Substitutions in a nanobody against a DUF2237 domain-containing protein

Target, a DUF2237 domain-containing protein: MTDDLEDRNVYGTELEPCSTDPMTGFLRDGCCRRVEGDRGRHEICAVMTEEFLRFSRAQGNDLVTPRPEFEFPGLEPGDRWCLCVARWLEAVEADSAPPVVLEATHEAVLRDVEPDLLRDHEHEGRVDSGSGTEE

Starting nanobody, numbered sequentially along its chain: QVQLVETGGGSVQAGDSLTLSCAASERISDFGALGWYRQVPGKEREPVAALFVFIGRTNYADSVEGRFTISRDNAKNTMYLRMSSLKPEDTAVYYCAALHDYGSDFEDLYWGQGTQVTVSS

Structure prediction before any mutation:
Amino acid sequence: MTDDLEDRNVYGTELEPCSTDPMTGFLRDGCCRRVEGDRGRHEICAVMTEEFLRFSRAQGNDLVTPRPEFEFPGLEPGDRWCLCVARWLEAVEADSAPPVVLEATHEAVLRDVEPDLLRDHEHEGRVDSGSGTEE
Amino acid sequence: QVQLVETGGGSVQAGDSLTLSCAASERISDFGALGWYRQVPGKEREPVAALFVFIGRTNYADSVEGRFTISRDNAKNTMYLRMSSLKPEDTAVYYCAALHDYGSDFEDLYWGQGTQVTVSS
Repeated sequence: MTDDLEDRNVYGTELEPCSTDPMTGFLRDGCCRRVEGDRGRHEICAVMTEEFLRFSRAQGNDLVTPRPEFEFPGLEPGDRWCLCVARWLEAVEADSAPPVVLEATHEAVLRDVEPDLLRDHEHEGRVDSGSGTEE
Repeated sequence: QVQLVETGGGSVQAGDSLTLSCAASERISDFGALGWYRQVPGKEREPVAALFVFIGRTNYADSVEGRFTISRDNAKNTMYLRMSSLKPEDTAVYYCAALHDYGSDFEDLYWGQGTQVTVSS
């Protein structure tokens, strides 16, 4: 190792892609990277729920309607998307936060979000183990 | 408060060209995306063109692709819409728009006051 410049997830390992279908990320490269200039900090990989999408729309942030001019396809429950840290925290406060994929969530969020809070919302992403069972 | 001011609208003949300008009160490079929209009375505002400031990519509505070009000049703090081969169907009020976040926070979309473009046959 000569330089440690790669994006890392909250576990300190290589940041995994969040989603390429839909294609997410501030750079539209599928990853929830830390990007200088990204004021929203699209660093949390979240799995959309009907509840969160309704909550977000009620808070003035419509994530359901497509905006093809911004390469935003409109989200459905089950889609993974890189959410703004502040918007995710807003949803936590309202008990409406979507679950997060920690391997695809950037370590930079730990500056503002306690690790236990992220862990409490961890997505159960495996079909064999994710059918309503606890982690 | 972000202020956006469109200029350059007017009446032209079909086939003519027209360039709209939008001057911003803040650095235009501070936004994540810039755009132009248009509205015909009684209809919803529709997107025309968008520019991803950080990525540098542009997107156009199908009805204007190949005829319209969005661009910007950071030194003049201004974005532009160059419209060529204008049609009567392009008649609308044109609005410039700027957005800090084009990923997952659409609440902070700023609008200009609009400028009328009228295209006669």

All structures, and all gains or losses in binding, were computed rather than measured.

Step 1. D105Y and F106Y changed CDR3 of the starting design, the initial reference. Asp105 had formed a salt bridge with target Arg87, while Phe106 lay against target Leu63, Arg67 and Phe72. The predicted interaction suffered, and both were discarded. The variant could not be placed reliably, so contacts offered no explanation.

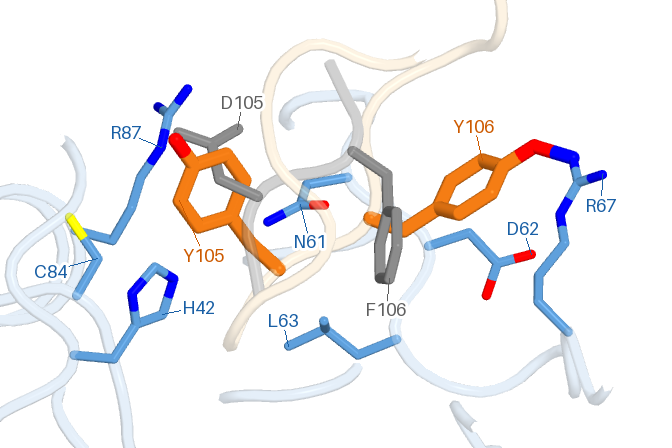
D105Y and F106Y near target Leu63, Arg67 and Arg87, with old side chains gray, new ones orange and target residues blue. Here and below, any dashes link polar atoms that lie close in one sampled model; the description keeps to bonds found in a majority of the models.

Step 2. H100Y and D105R replaced CDR3's hydrogen bond to target Arg39 and its aspartate facing target Arg87. They rendered the binder less potent in the prediction and were dropped. Both new residues only grazed the target, and binder Glu107 also lost its salt bridge to Arg87. Charge repulsion may have contributed, though neither substitution was tested alone.

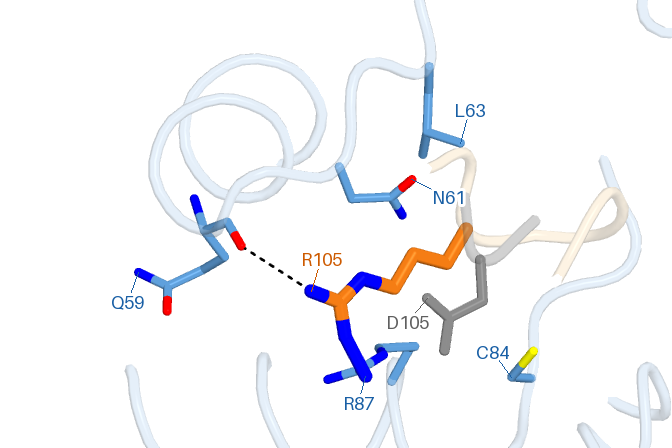
D105R near target Asn61, Cys84 and Arg87.

Step 3. L99I and F106L altered two hydrophobic CDR3 residues, which had rested on target Phe70 and on target Leu63, Arg67 and Phe72, respectively. Carrying them, the binder was predicted to bind far more weakly than the reference, which stayed. No trustworthy pose emerged to show why.

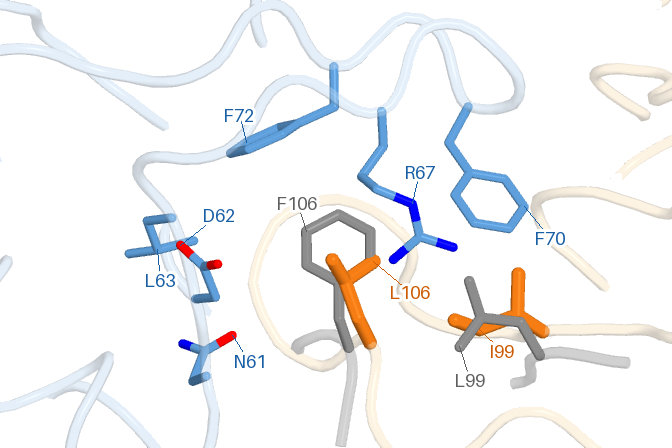
L99I and F106L near target Leu63, Arg67, Phe70 and Phe72.

Step 4. F52S removed a CDR2 ring from target Phe70 and Glu71, while G103S added a side chain where the CDR3 backbone bonded to target Trp81. The modelled interaction benefited, and this variant became the reference. Ser52 made no lasting contact, but Ser103 hydrogen-bonded to target Arg28 and nestled against target His42. These contacts plausibly helped, although the substitutions' effects were not separated.

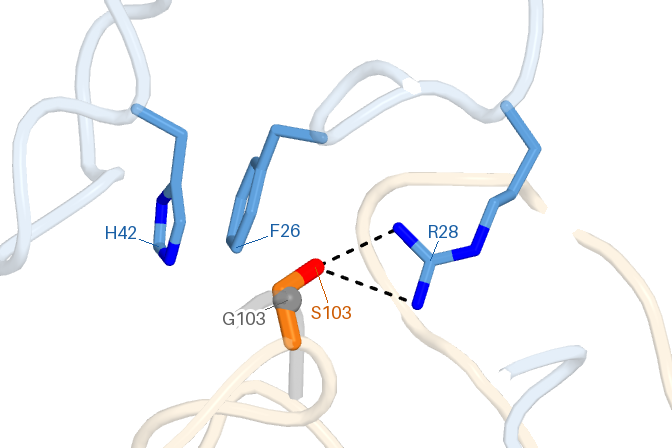
G103S near target Phe26, Arg28 and His42.

Step 5. F106Y added a hydroxyl to the ring that now touched target Arg67, Phe70 and Phe72. It rendered the binder far less potent in the model and was rejected. Tyr106 retained only Arg67, and binder Tyr102 and Ser103 lost their holds on target Phe26 and Arg28, respectively. The largely nonpolar site probably accommodated the hydroxyl poorly, disturbing the loop.

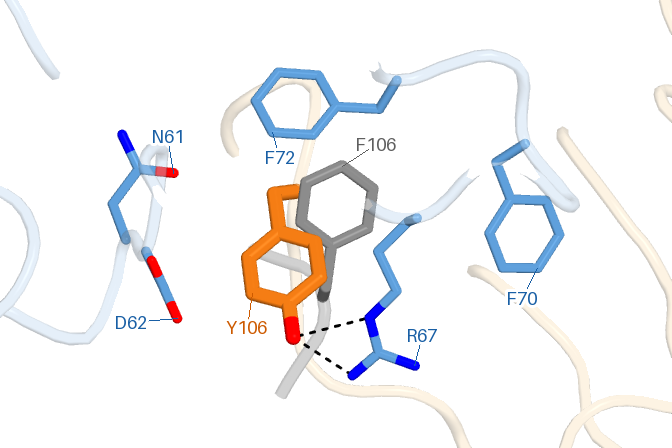
F106Y near target Arg67, Phe70 and Phe72.

Step 6. S103I replaced the serine contacting target Arg28 and His42. With it, predicted binding was far weaker than that of the reference, so serine stayed. Ile103 found no stable partner, and binder Tyr102 lost its hydrogen bonds to target Phe26 and Arg28. Since glycine had also fitted here, branched bulk was a likelier problem than the missing hydroxyl alone.

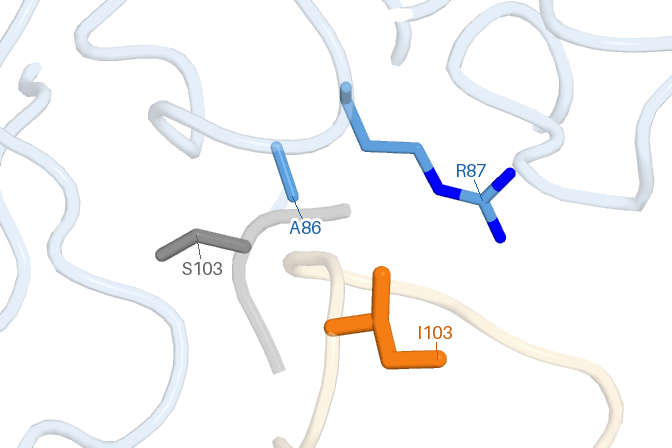
S103I near target Ala86 and Arg87, with the old binder overlaid on the new pose.

Step 7. D105S and E107N neutralized two CDR3 acids. Asp105 had paired with target Arg87, while Glu107 in this reference sat near the like-charged target Asp62. The computed interaction suffered, and neither was kept. Both new residues hydrogen-bonded to Asp62, but the salt bridge vanished, as did binder Leu99's contact with target Phe70. The new bonds apparently did not compensate.

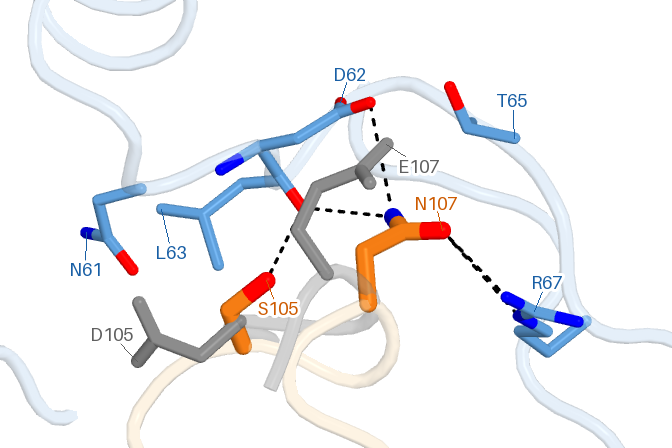
D105S and E107N near target Asn61 and Asp62, with the old binder superimposed on the new pose.

Step 8. E107N alone removed the charge beside target Asp62. It made the binder less potent by prediction and was set aside. Asn107 merely brushed target Gly60 and Arg87. Glutamate's attraction to Arg87, seen in the starting design, may have outweighed any repulsion from Asp62.

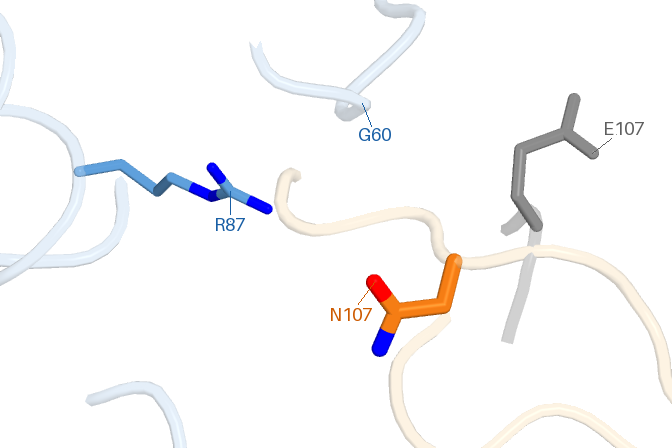
E107N near target Gly60 and Arg87.

Step 9. D105S and F106Y changed the partner of target Arg87 and the ring against target Arg67, Phe70 and Phe72. The pair gave a modelled interaction far weaker than the reference's and was dropped. Ser105 bonded to the backbone of target Gly60, while Tyr106 again lost both phenylalanines. Step 5 suggested that the tyrosine could account for this result.

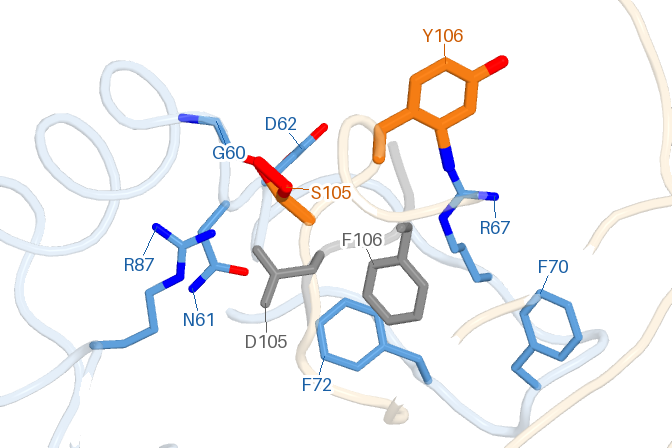
D105S and F106Y near target Gly60, Arg67, Phe70, Phe72 and Arg87.

Step 10. S52I replaced the CDR2 serine that had no consistent target contact. The predicted interaction benefited greatly, making this variant the reference. Ile52 packed against target Phe70 and Glu71, and binder Phe54 gained target Val35. Isoleucine probably restored nonpolar surface that serine was too small to supply.

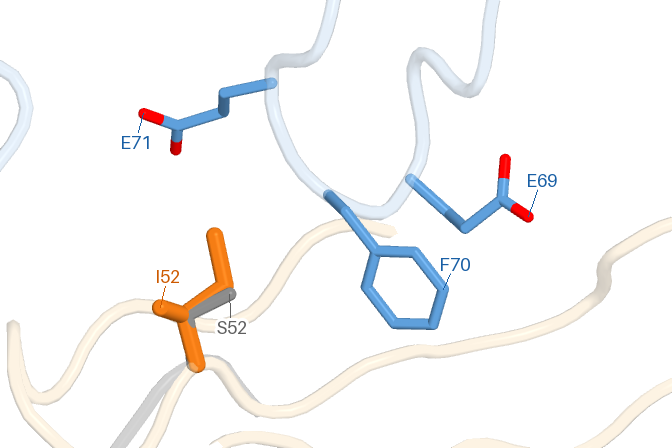
S52I near target Glu69, Phe70 and Glu71.

Step 11. G32K gave a side chain to a CDR1 glycine that had not steadily touched the target. It left the binder far less potent in the calculation and was rejected. Lys32 approached the positive target Arg28, and binder Asp101 lost its hydrogen bond to target His42. Repulsion, crowding or lost glycine flexibility could each have contributed.

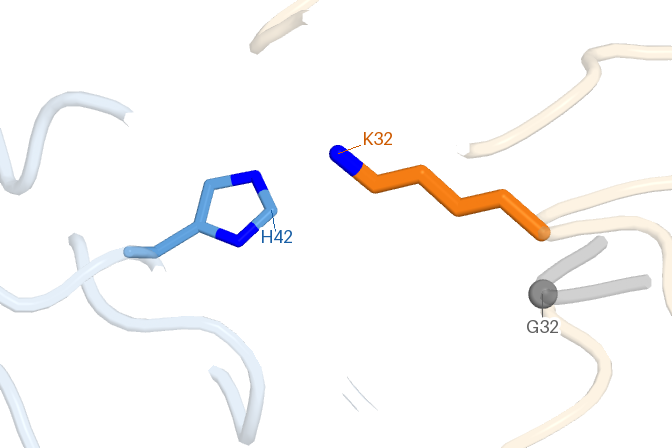
G32K near target His42.

Step 12. D101P replaced the CDR3 aspartate that hydrogen-bonded to target His42. Carrying it, the binder was expected to bind far more weakly than the reference, which stood. The pose shifted, Pro101 met target Arg39 and Gly40, and binder Leu99 left target Phe70. Proline removed the carboxylate and constrained the backbone, probably reshaping the loop.

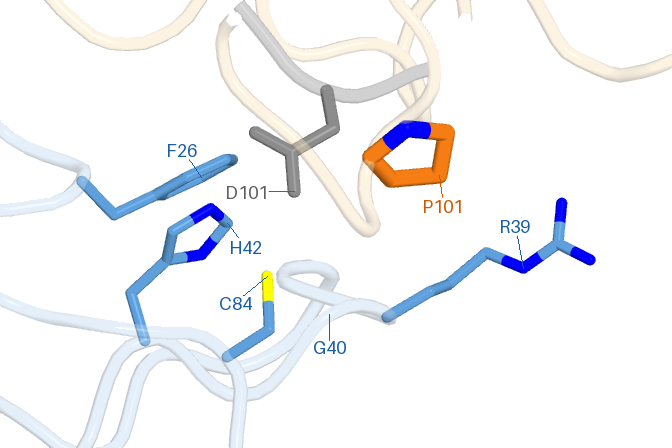
D101P near target Arg39, Gly40 and His42.

Step 13. D101P and S103G changed two residues touching target His42, with Ser103 also bonding to target Arg28 and Trp81. The computed interaction suffered severely, and both were discarded. Neither replacement made more than glancing contact. Glycine's flexibility evidently did not offset the proline.

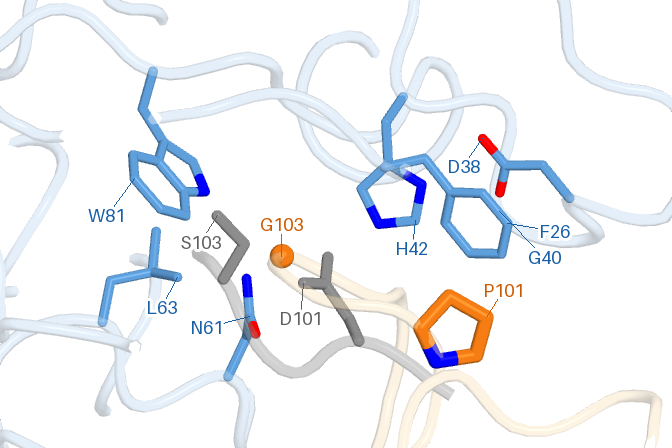
D101P and S103G near target Gly40, His42 and Trp81, with the old binder overlaid on the new pose.

Step 14. F106Y and E107N altered the ring against target Leu63, Arg67 and Phe72 and the glutamate now paired with target Arg87. They rendered the binder far less potent in the prediction and were not retained. Tyr106 touched both target Phe70 and Phe72 this time and bonded to target Arg28, but the salt bridge disappeared and binder Tyr102 lost Arg28 and Phe70. The hydroxyl may have found a partner at its neighbors' expense.

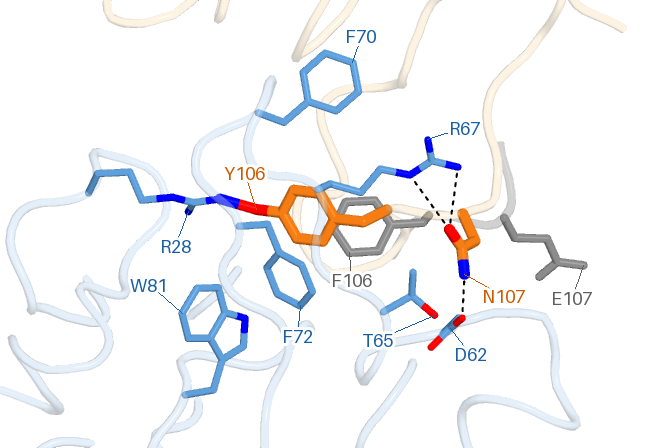
F106Y and E107N near target Arg28, Asp62, Arg67, Phe70 and Phe72.

Step 15. D101P and F106Y changed the residues holding target His42 and the patch of target Leu63, Arg67 and Phe72. Modelled binding was far weaker than that of the reference, which was kept. The pose moved, Pro101 scarcely reached the target, and Tyr106 touched only target Asn61. Both anchors appeared lost, consistent with each substitution's separate result.

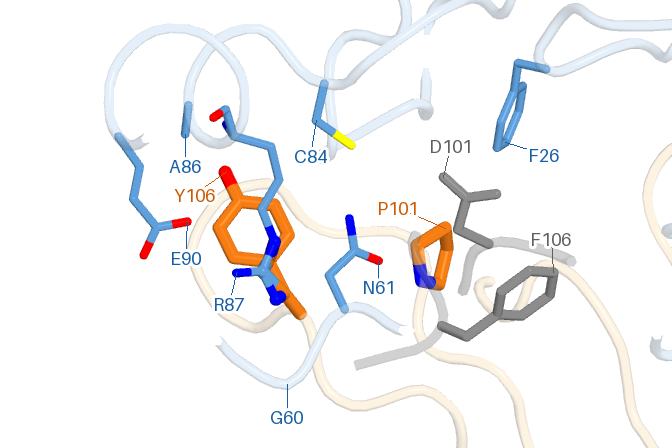
D101P and F106Y near target Asn61, Cys84 and Arg87, with the old binder superimposed on the new pose.

Step 16. D105S alone replaced the aspartate salt-bridged to target Arg87. The predicted interaction was essentially unaffected, and the reference stayed. Ser105 hydrogen-bonded to Arg87, suggesting that a small polar group sufficed here, at least with binder Glu107 present.

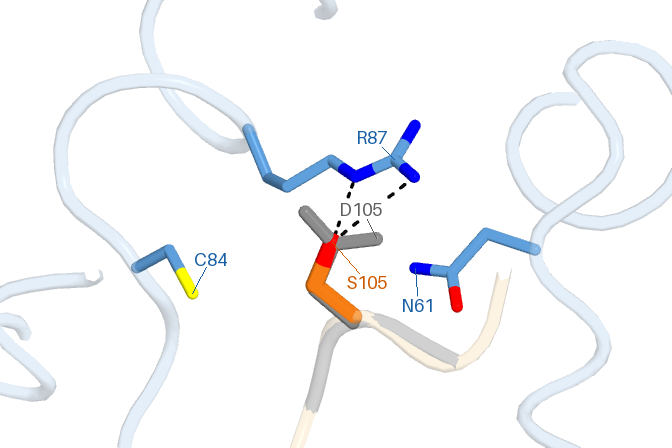
D105S near target Asn61, Cys84 and Arg87.

The best design came from step 10. It differed from the start by F52I and G103S and was predicted to bind far better, with a confidently modelled interface.

Final nanobody: QVQLVETGGGSVQAGDSLTLSCAASERISDFGALGWYRQVPGKEREPVAALIVFIGRTNYADSVEGRFTISRDNAKNTMYLRMSSLKPEDTAVYYCAALHDYSSDFEDLYWGQGTQVTVSS

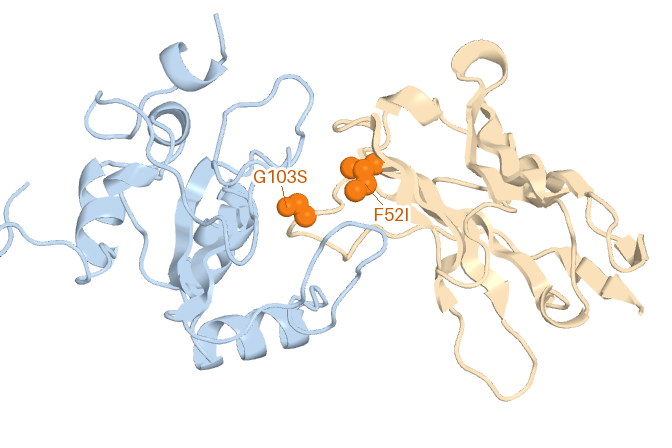
The final complex, with the target pale blue, the binder pale orange and side chains that differ from the start as orange spheres.

Against this target, the predictions favored nonpolar packing around its Phe70 and Phe72: isoleucine rather than serine at binder position 52, and phenylalanine at 106. They also favored a polar CDR3, with aspartate at 101 for target His42, a small residue such as serine at 103 beside target Arg28, and glutamate at 107 near target Arg87. Position 105 accepted aspartate or serine. Binder Tyr102 and Ser104, and the binder's Tyr37, Arg57 and Asn59 facing target Glu69 and Glu71, also carried the interface but were never varied.

The predictions disfavored tyrosine at 106, proline at 101, isoleucine at 103, lysine at 32 and asparagine at 107. Tyrosine or arginine at 105, Ile99, Tyr100 and Leu106 appeared only in unfavorable pairs, so their individual effects remained uncertain.